The starting design is a helical minibinder of 64 residues that sits against ParE, a plasmid stabilization protein from the Rhizobium/Agrobacterium group.

Target sequence: MKRIRLSAGAKAYIKSEAQYLKDRSPAAALRFLDDLNRLKTNLLLFPQMGFSSSELPIPGVLRFVMGDYLVDYETAGDLIEIRAIRHGHQRPPVQPIDDDFDYEDDNSR

Starting binder: SDSLFEKLLPESDREQFRLMVKQYKENKDDPEEAKFQKQILGQFLIARADKDEAEAILDEVYSQ

Backbone model:
């Protein structure tokens, strides 16, 4: 019987991203959470729906592109673990003022 | 039918693809779910399509 588990890092990212979206667009936050539910449901149906990435050449670890997000997950027996979620591109400024400093993310991770 | 896209895949991936197509068709009346299912189908095809099989299909189509 397959099960979904989120890593501590994935849980933390989800909470942070949902709050970031909610502060700017509650509708976008709801869509993000709805997509996460769809992700979990479909991973149980189709554990092999992702692809192998040269950034994570680990047997059993696949990547799925969920909108603007990269989802890395591992399949091992009956367990599917969502290892990491991150934005695929540097987040565009929502306001043109210096509101928050974001670290460089993604391209070579 | 969707058999042309299926033939782009190695035989070992075709059953999984059929199940994904079935899931898409069962949810086509829900636009958000259908959109998500298309992302699954597209990424599965791109990741696993066999170049040699794609060339064979194109050659067969054009060499009637």
């Amino acid at each position: 019987m397959k099960r979904i588990r989120l890593s501590a890092g994935a849980k933390a990212y989800i909470k942070s991203e949902a709050q970031y979206l909610k502060d700017r667009s509650p509708a976008a936050a709801l869509r993000f959470l709805d997509d996460l539910n769809r992700l979990k449901t479909n991973l149980l149906l189709f554990p092999q729906m992702g692809f192998s990435s040269s950034e994570l050449p680990i047997p059993g670890v696949l990547r799925f592109v969920m909108g603007d997000y990269l989802v890395d997950y591992e399949t091992a027996g009956d367990l599917i673990e969502i290892r990491a979620i991150r934005h695929g591109h540097q987040r565009p400024p929502v306001q043109p003022i210096d509101d928050d400093f974001d670290y460089e993310d993604d391209n070579s991770r | 039918s969707d058999s042309l896209f299926e033939k782009l895949l190695p035989e070992s991936d075709r059953e999984q693809f059929r199940l994904m197509v079935k899931q898409y068709k069962e949810n086509k009346d829900d636009p958000e779910e259908a959109k998500f299912q298309k992302q699954i189908l597209g990424q599965f095809l791109i990741a696993r399509a066999d170049k040699d099989e794609a060339e064979a299909i194109l050659d067969e189509v054009y060499s009637q």

All structures and effects described here are computed predictions, and no binding has been measured.

The binder's third helix lies across the site. Its F36 rests against target R38, L39, N42, F64 and M66, and its I40 against target N42, M49 and F64. Along the same helix, E33 forms a salt bridge with target R38, Q37 hydrogen-bonds to target N42, and Q43 to the backbone of target V65. From the second helix, binder M20 and Q23 cover target F46. In a binder loop, A47 meets target F51, while R48 hydrogen-bonds to the backbone of target Q48 and G50.

Each mutant is made from the parent sequence, the best binder so far, and its mutations carry forward only if it improves on that parent.

## Mutant 1

Q: Is this binder improved by L19G+E32Y?

A: It appears not; predicted binding hardly changes. Binder position 19 only grazes target F46, with or without a side chain, and the new tyrosine skims target R31 and R38. The binder shifts and picks up contacts with target D102, Y103 and E104, to no overall benefit.

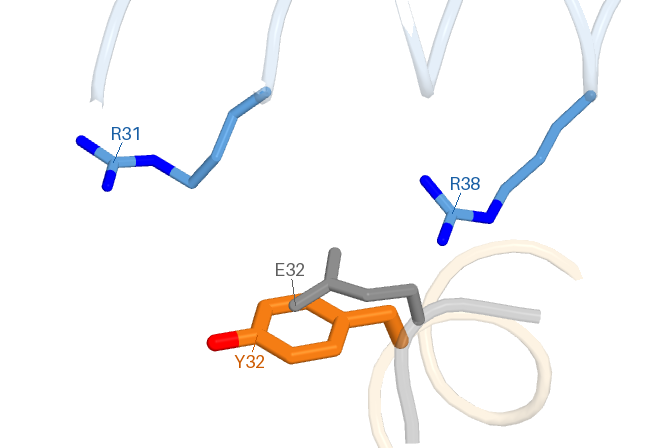
E32Y near target R31 and R38, with the old binder overlaid on the new pose, the old side chain gray, the new one orange and target residues blue. Only one of the repeated predictions is pictured each time, with dashes for its possible hydrogen bonds; some don't hold up in repeat predictions, and the text doesn't count them.

## Mutant 2

Q: Good or bad for predicted binding: F44I?

A: Very bad. Binder F44 only brushes target Q48 and M49, yet with isoleucine the binder cannot be placed reliably. Such light contacts do not explain the loss; the ring may support the binder's own helix packing.

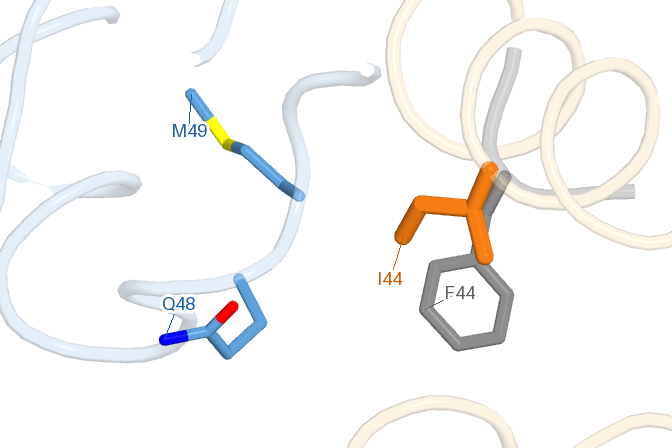
F44I beside target Q48 and M49.

## Mutant 3

Q: Is binding impaired by Q16E?

A: No, it is predicted to be preserved. The glutamine lightly touches target L45 and F46, and the glutamate is just as loosely placed by target F46, P47 and Q48. This edge of the interface seems to tolerate a negative charge.

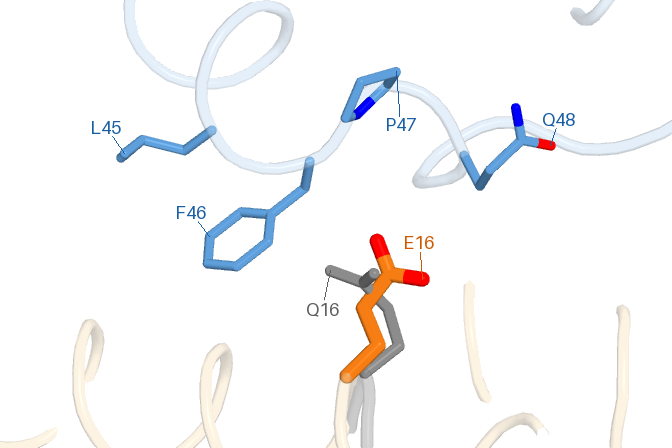
Q16E with target L45, F46, P47 and Q48.

## Mutant 4

Q: What is the net effect when the parent sequence acquires F36V?

A: A large loss in predicted binding. Binder F36 spans target R38, L39 and N42 on a helix and F64 and M66 on a strand, whereas the mutant finds no dependable position. Valine is probably too short to fill this largely hydrophobic gap.

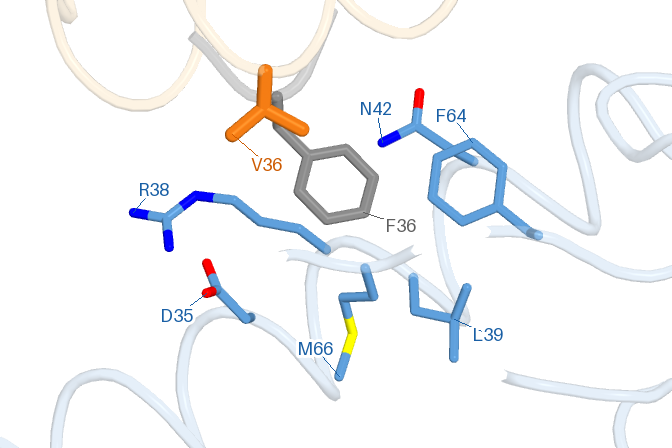
F36V overlaid on the parent's pose, with target D35, R38, L39, N42, F64 and M66.

## Mutant 5

Q: Is this binder improved by M20F+F36L?

A: It appears not; predicted binding worsens sharply, and no convincing complex emerges. In the parent, binder M20 lies against target F46 and M49, where a rigid ring might crowd, and leucine may underfill the space held by binder F36. The second idea agrees with F36V, but neither mutation is tested alone.

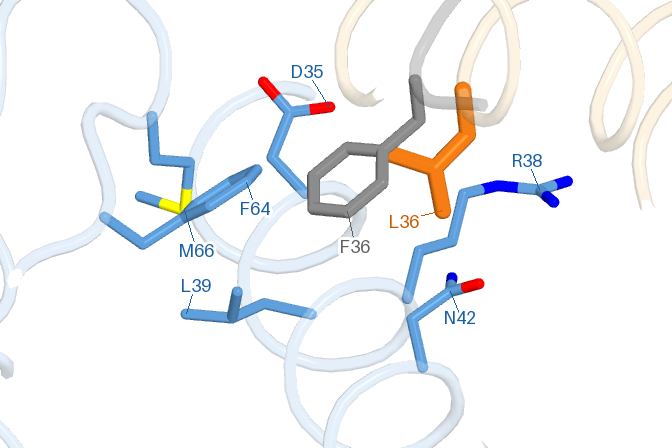
F36L among target D35, R38, L39, N42, F64 and M66.

## Mutant 6

Q: Good or bad for predicted binding: Q23R?

A: Neither good nor bad. Arginine keeps the glutamine's contact with target F46, reaches target L45 and hydrogen-bonds to target N42. The cost of ordering a long, charged side chain may offset these additions.

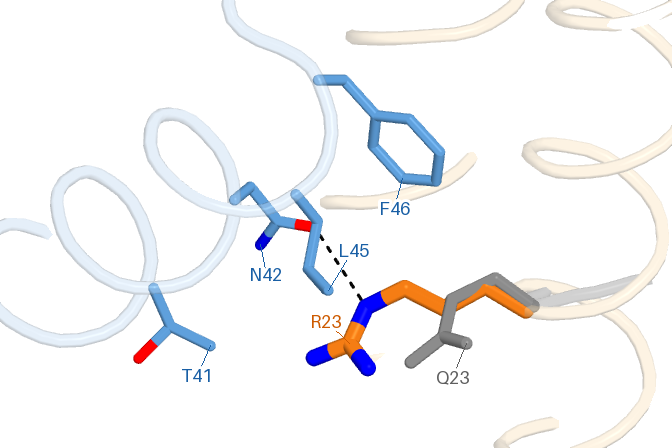
Q23R with target T41, N42, L45 and F46, the old binder overlaid on the new pose.

## Mutant 7

Q: Is binding impaired by I40L?

A: Yes, the predicted impairment is severe. Leucine still meets target N42, M49 and F64 and adds F46, but the binder moves: its M20 loses target M49, and its F36 loses target M66. The two side chains are equal in size, so moving the branch point outward probably spoils the fit.

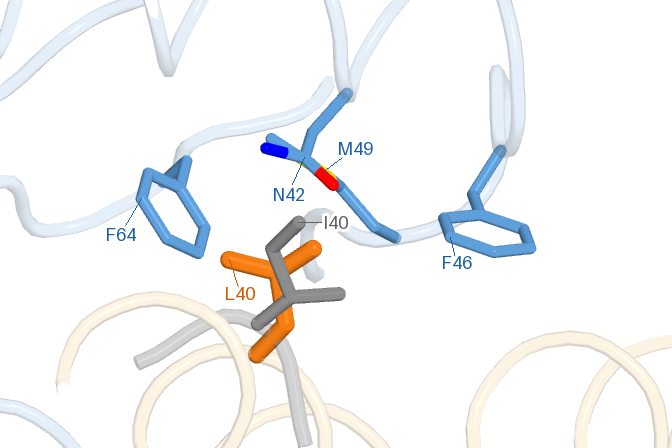
I40L with target N42, F46, M49 and F64, the old binder overlaid on the new pose.

## Mutant 8

Q: What is the net effect of introducing M20K+Q39R into the parent sequence?

A: A large net loss in modelled binding. Lysine keeps target F46 and hydrogen-bonds to target N42, but gives up the methionine's contact with target M49. Arginine, like the glutamine before it, only skims the target. The binder shifts, forming salt bridges elsewhere while its E33 stops packing against target R38. A charge on the hydrophobic patch is a plausible culprit, though either mutation could be responsible.

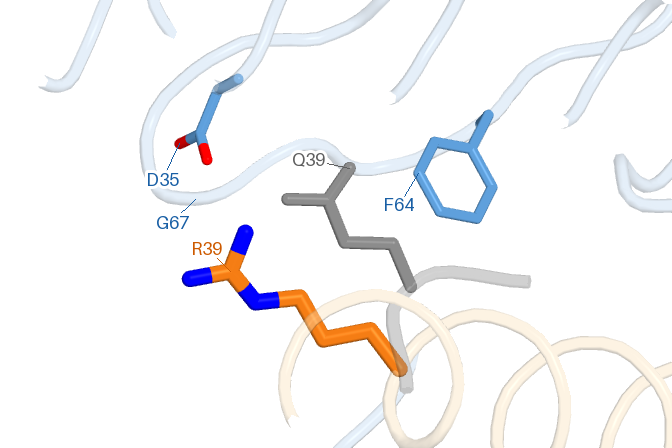
Q39R with target D35, F64 and G67, the old binder overlaid on the new pose.

## Mutant 9

Q: Is this binder improved by Q16N+L19V?

A: It appears not; expected binding stays about level. The shorter asparagine loses the light touch on target L45 and F46, while valine sits more firmly against that phenylalanine than leucine does. These small changes may cancel, or may simply matter little.

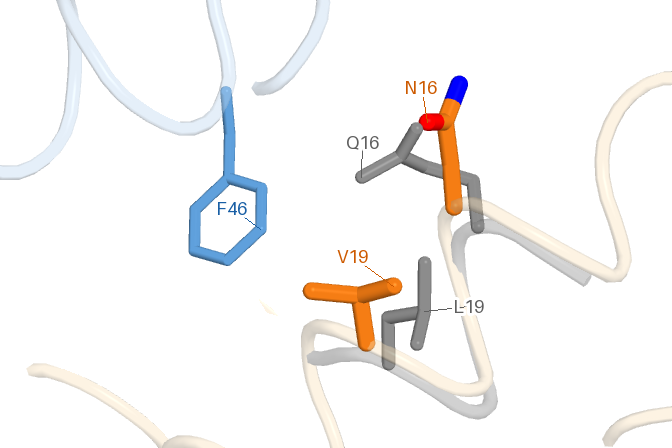
Q16N+L19V around target F46.

## Mutant 10

Q: Good or bad for predicted binding: L19M+E32D?

A: Neither. Both mutations conserve side-chain character, and the two positions still only graze target F46 and R38, respectively. A shift brings binder F36 against target D35 and binder K38 against target Y103, without evident advantage.

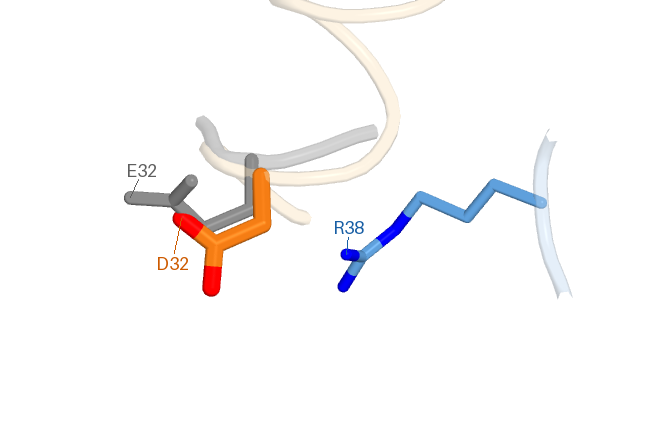
E32D beside target R38, the old binder overlaid on the new pose.

## Mutant 11

Q: Is binding impaired by D29G+I46R?

A: Not at all; it is predicted to be enhanced, and this mutant becomes the parent sequence. Neither position contacts the target consistently, before or after. Elsewhere, binder F36 gains target D35, and binder Q39 hydrogen-bonds to the backbone of target G67. The effect seems indirect: glycine may relax the loop before the third helix, or arginine may suit an exposed site better than isoleucine. Their contributions cannot be separated.

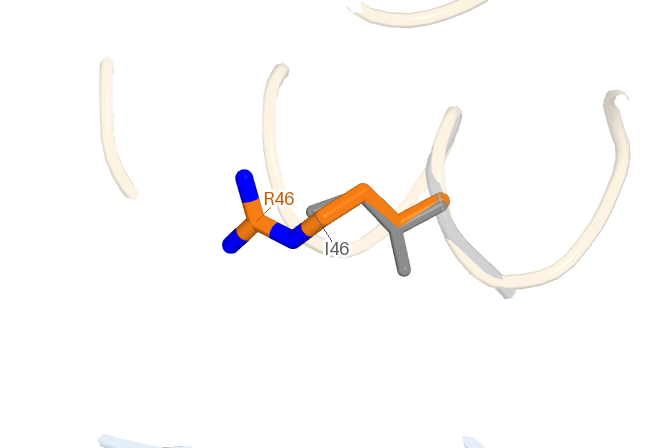
I46R, with no target residue near enough to be drawn.

## Mutant 12

Q: What is the net effect of I40V on the new parent sequence?

A: Essentially none on predicted binding. Valine retains the contacts with target N42, M49 and F64. Like isoleucine, and unlike leucine, it branches at the beta carbon, which suggests that shape matters more here than size.

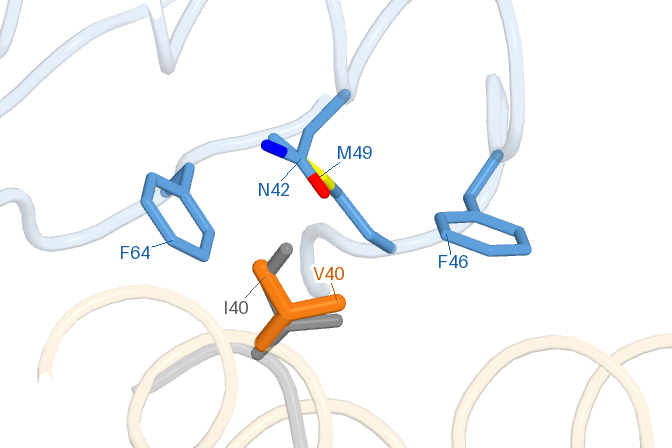
I40V with target N42, F46, M49 and F64.

## Mutant 13

Q: Is this binder improved by Q43M?

A: It appears not; computed binding is far worse. Methionine keeps target F64 and V65 and adds F51, but cannot reproduce the hydrogen bond to the V65 backbone. Binder Q39 also loses its bond to target G67. The likely problem is covering a polar strand edge without offering it a partner.

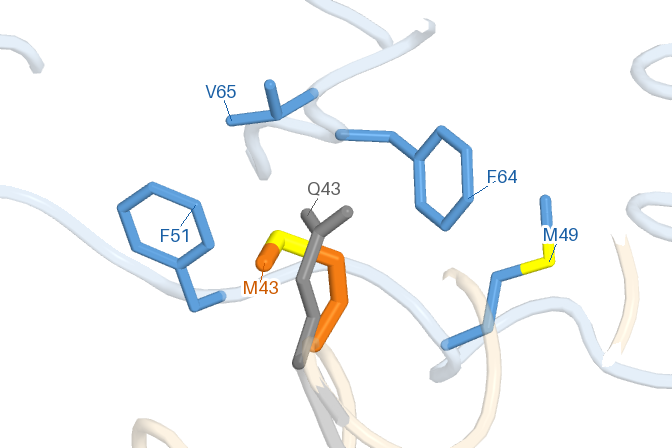
Q43M with target M49, F51, F64 and V65.

## Mutant 14

Q: Good or bad for predicted binding: L19F+E32Y?

A: Bad. Binder L19 rests on target F46 in this parent, as does its replacement, and tyrosine settles against target R31, which glutamate only brushes. These contacts do not explain the decline. E32Y is tolerated in mutant 1, casting suspicion on the bulky F19, but the parent and accompanying mutation both differ there.

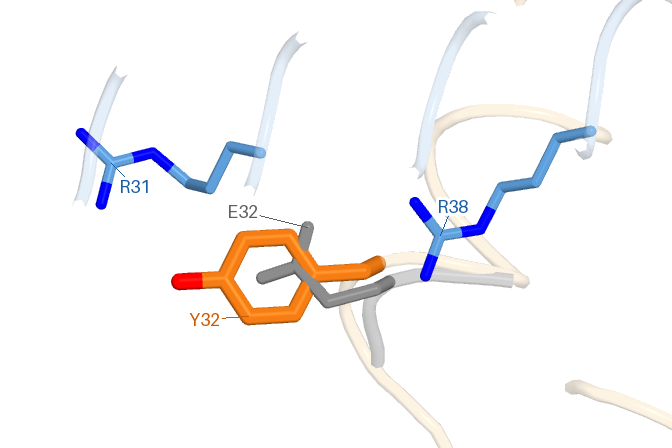
E32Y near target R31 and R38.

## Mutant 15

Q: Is binding impaired by Q37N?

A: No, it is expected to hold. The shorter amide loses the hydrogen bond to target N42, but binder Q23 now supplies one, perhaps compensating. Binder E32 also comes near the like-charged target D35 without an apparent net penalty.

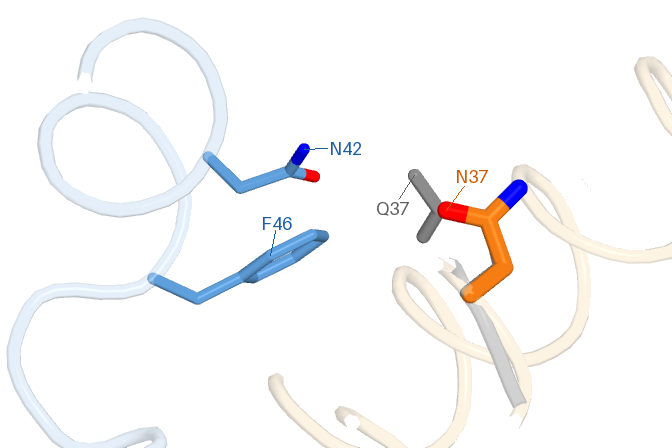
Q37N beside target N42 and F46.

## Mutant 16

Q: What is the net effect when the parent sequence acquires Q16W+Q39E?

A: No net effect on modelled binding. Tryptophan extends the contact with target F46 to P47 and Q48, while glutamate loses the hydrogen bond to the backbone of target G67. Gain and loss may balance, or both may be minor.

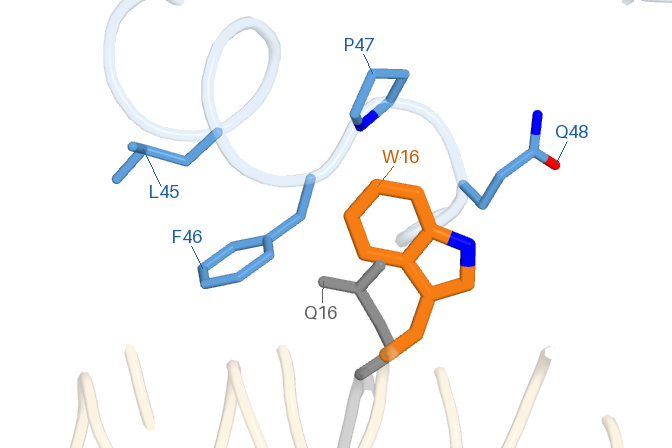
Q16W with target L45, F46, P47 and Q48.

## Mutant 17

Q: Is this binder improved by E33V?

A: It appears not; predicted binding is much the same. Valine gives up the salt bridge and scarcely reaches target R38, and binder R48 loses its bond to the backbone of target Q48. The salt bridge seems dispensable, as those exposed to water often are.

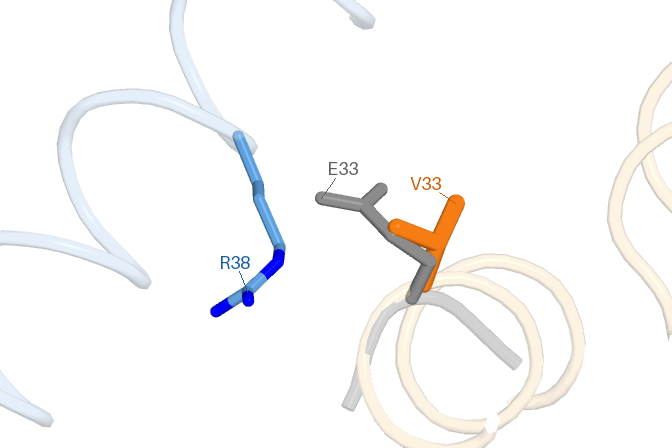
E33V beside target R38.

## Mutant 18

Q: Good or bad for predicted binding: Q43N?

A: Good, and the mutation is kept. Asparagine preserves the packing against target F64 and V65 and the V65 backbone hydrogen bond, and adds target F51. Binder F44 gains a backbone-to-backbone hydrogen bond with target M49, and binder R46 now lies against target F51. The shorter amide probably lets the helix settle closer while still satisfying the strand edge, which methionine fails to do.

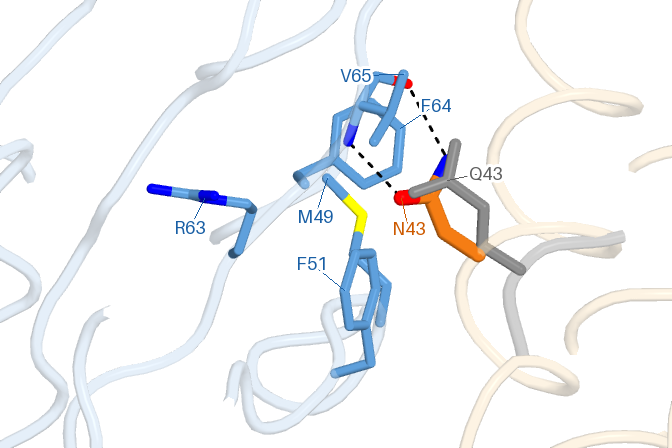
Q43N with target M49, F51, R63, F64 and V65.

## What this target wants

The best design carries D29G+Q43N+I46R and is predicted to bind far better than the starting design.

Final binder: SDSLFEKLLPESDREQFRLMVKQYKENKGDPEEAKFQKQILGNFLRARADKDEAEAILDEVYSQ

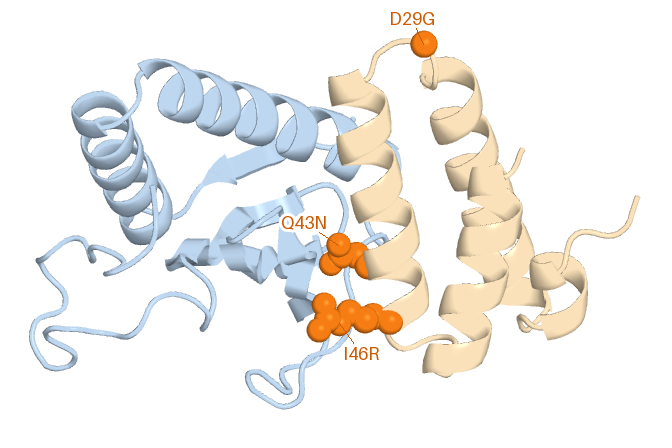
The final complex, with the target pale blue, the binder pale orange and the side chains that differ from the start as orange spheres.

The predictions favor a hydrophobic center on the binder's third helix: a large aromatic residue at 36, bridging the target's helix and strand, and a beta-branched isoleucine or valine at 40, against target M49 and F64. Binder position 43 does best with an amide that hydrogen-bonds to the backbone of target V65, preferably asparagine. The predictions also favor keeping binder F44, the G29 and R46 pair and, less certainly, M20 over target F46 and M49.

Binder positions 16, 23, 33 and 37 accept the replacements tried, and extra contacts at this rim bring no predicted gain. The changes to avoid are a small side chain at 36, leucine at 40, methionine at 43 and isoleucine at 44. Aromatic residues at 19 and 32 together, a ring or charge at 20, and arginine at 39 also warrant caution, although that evidence comes only from paired mutations.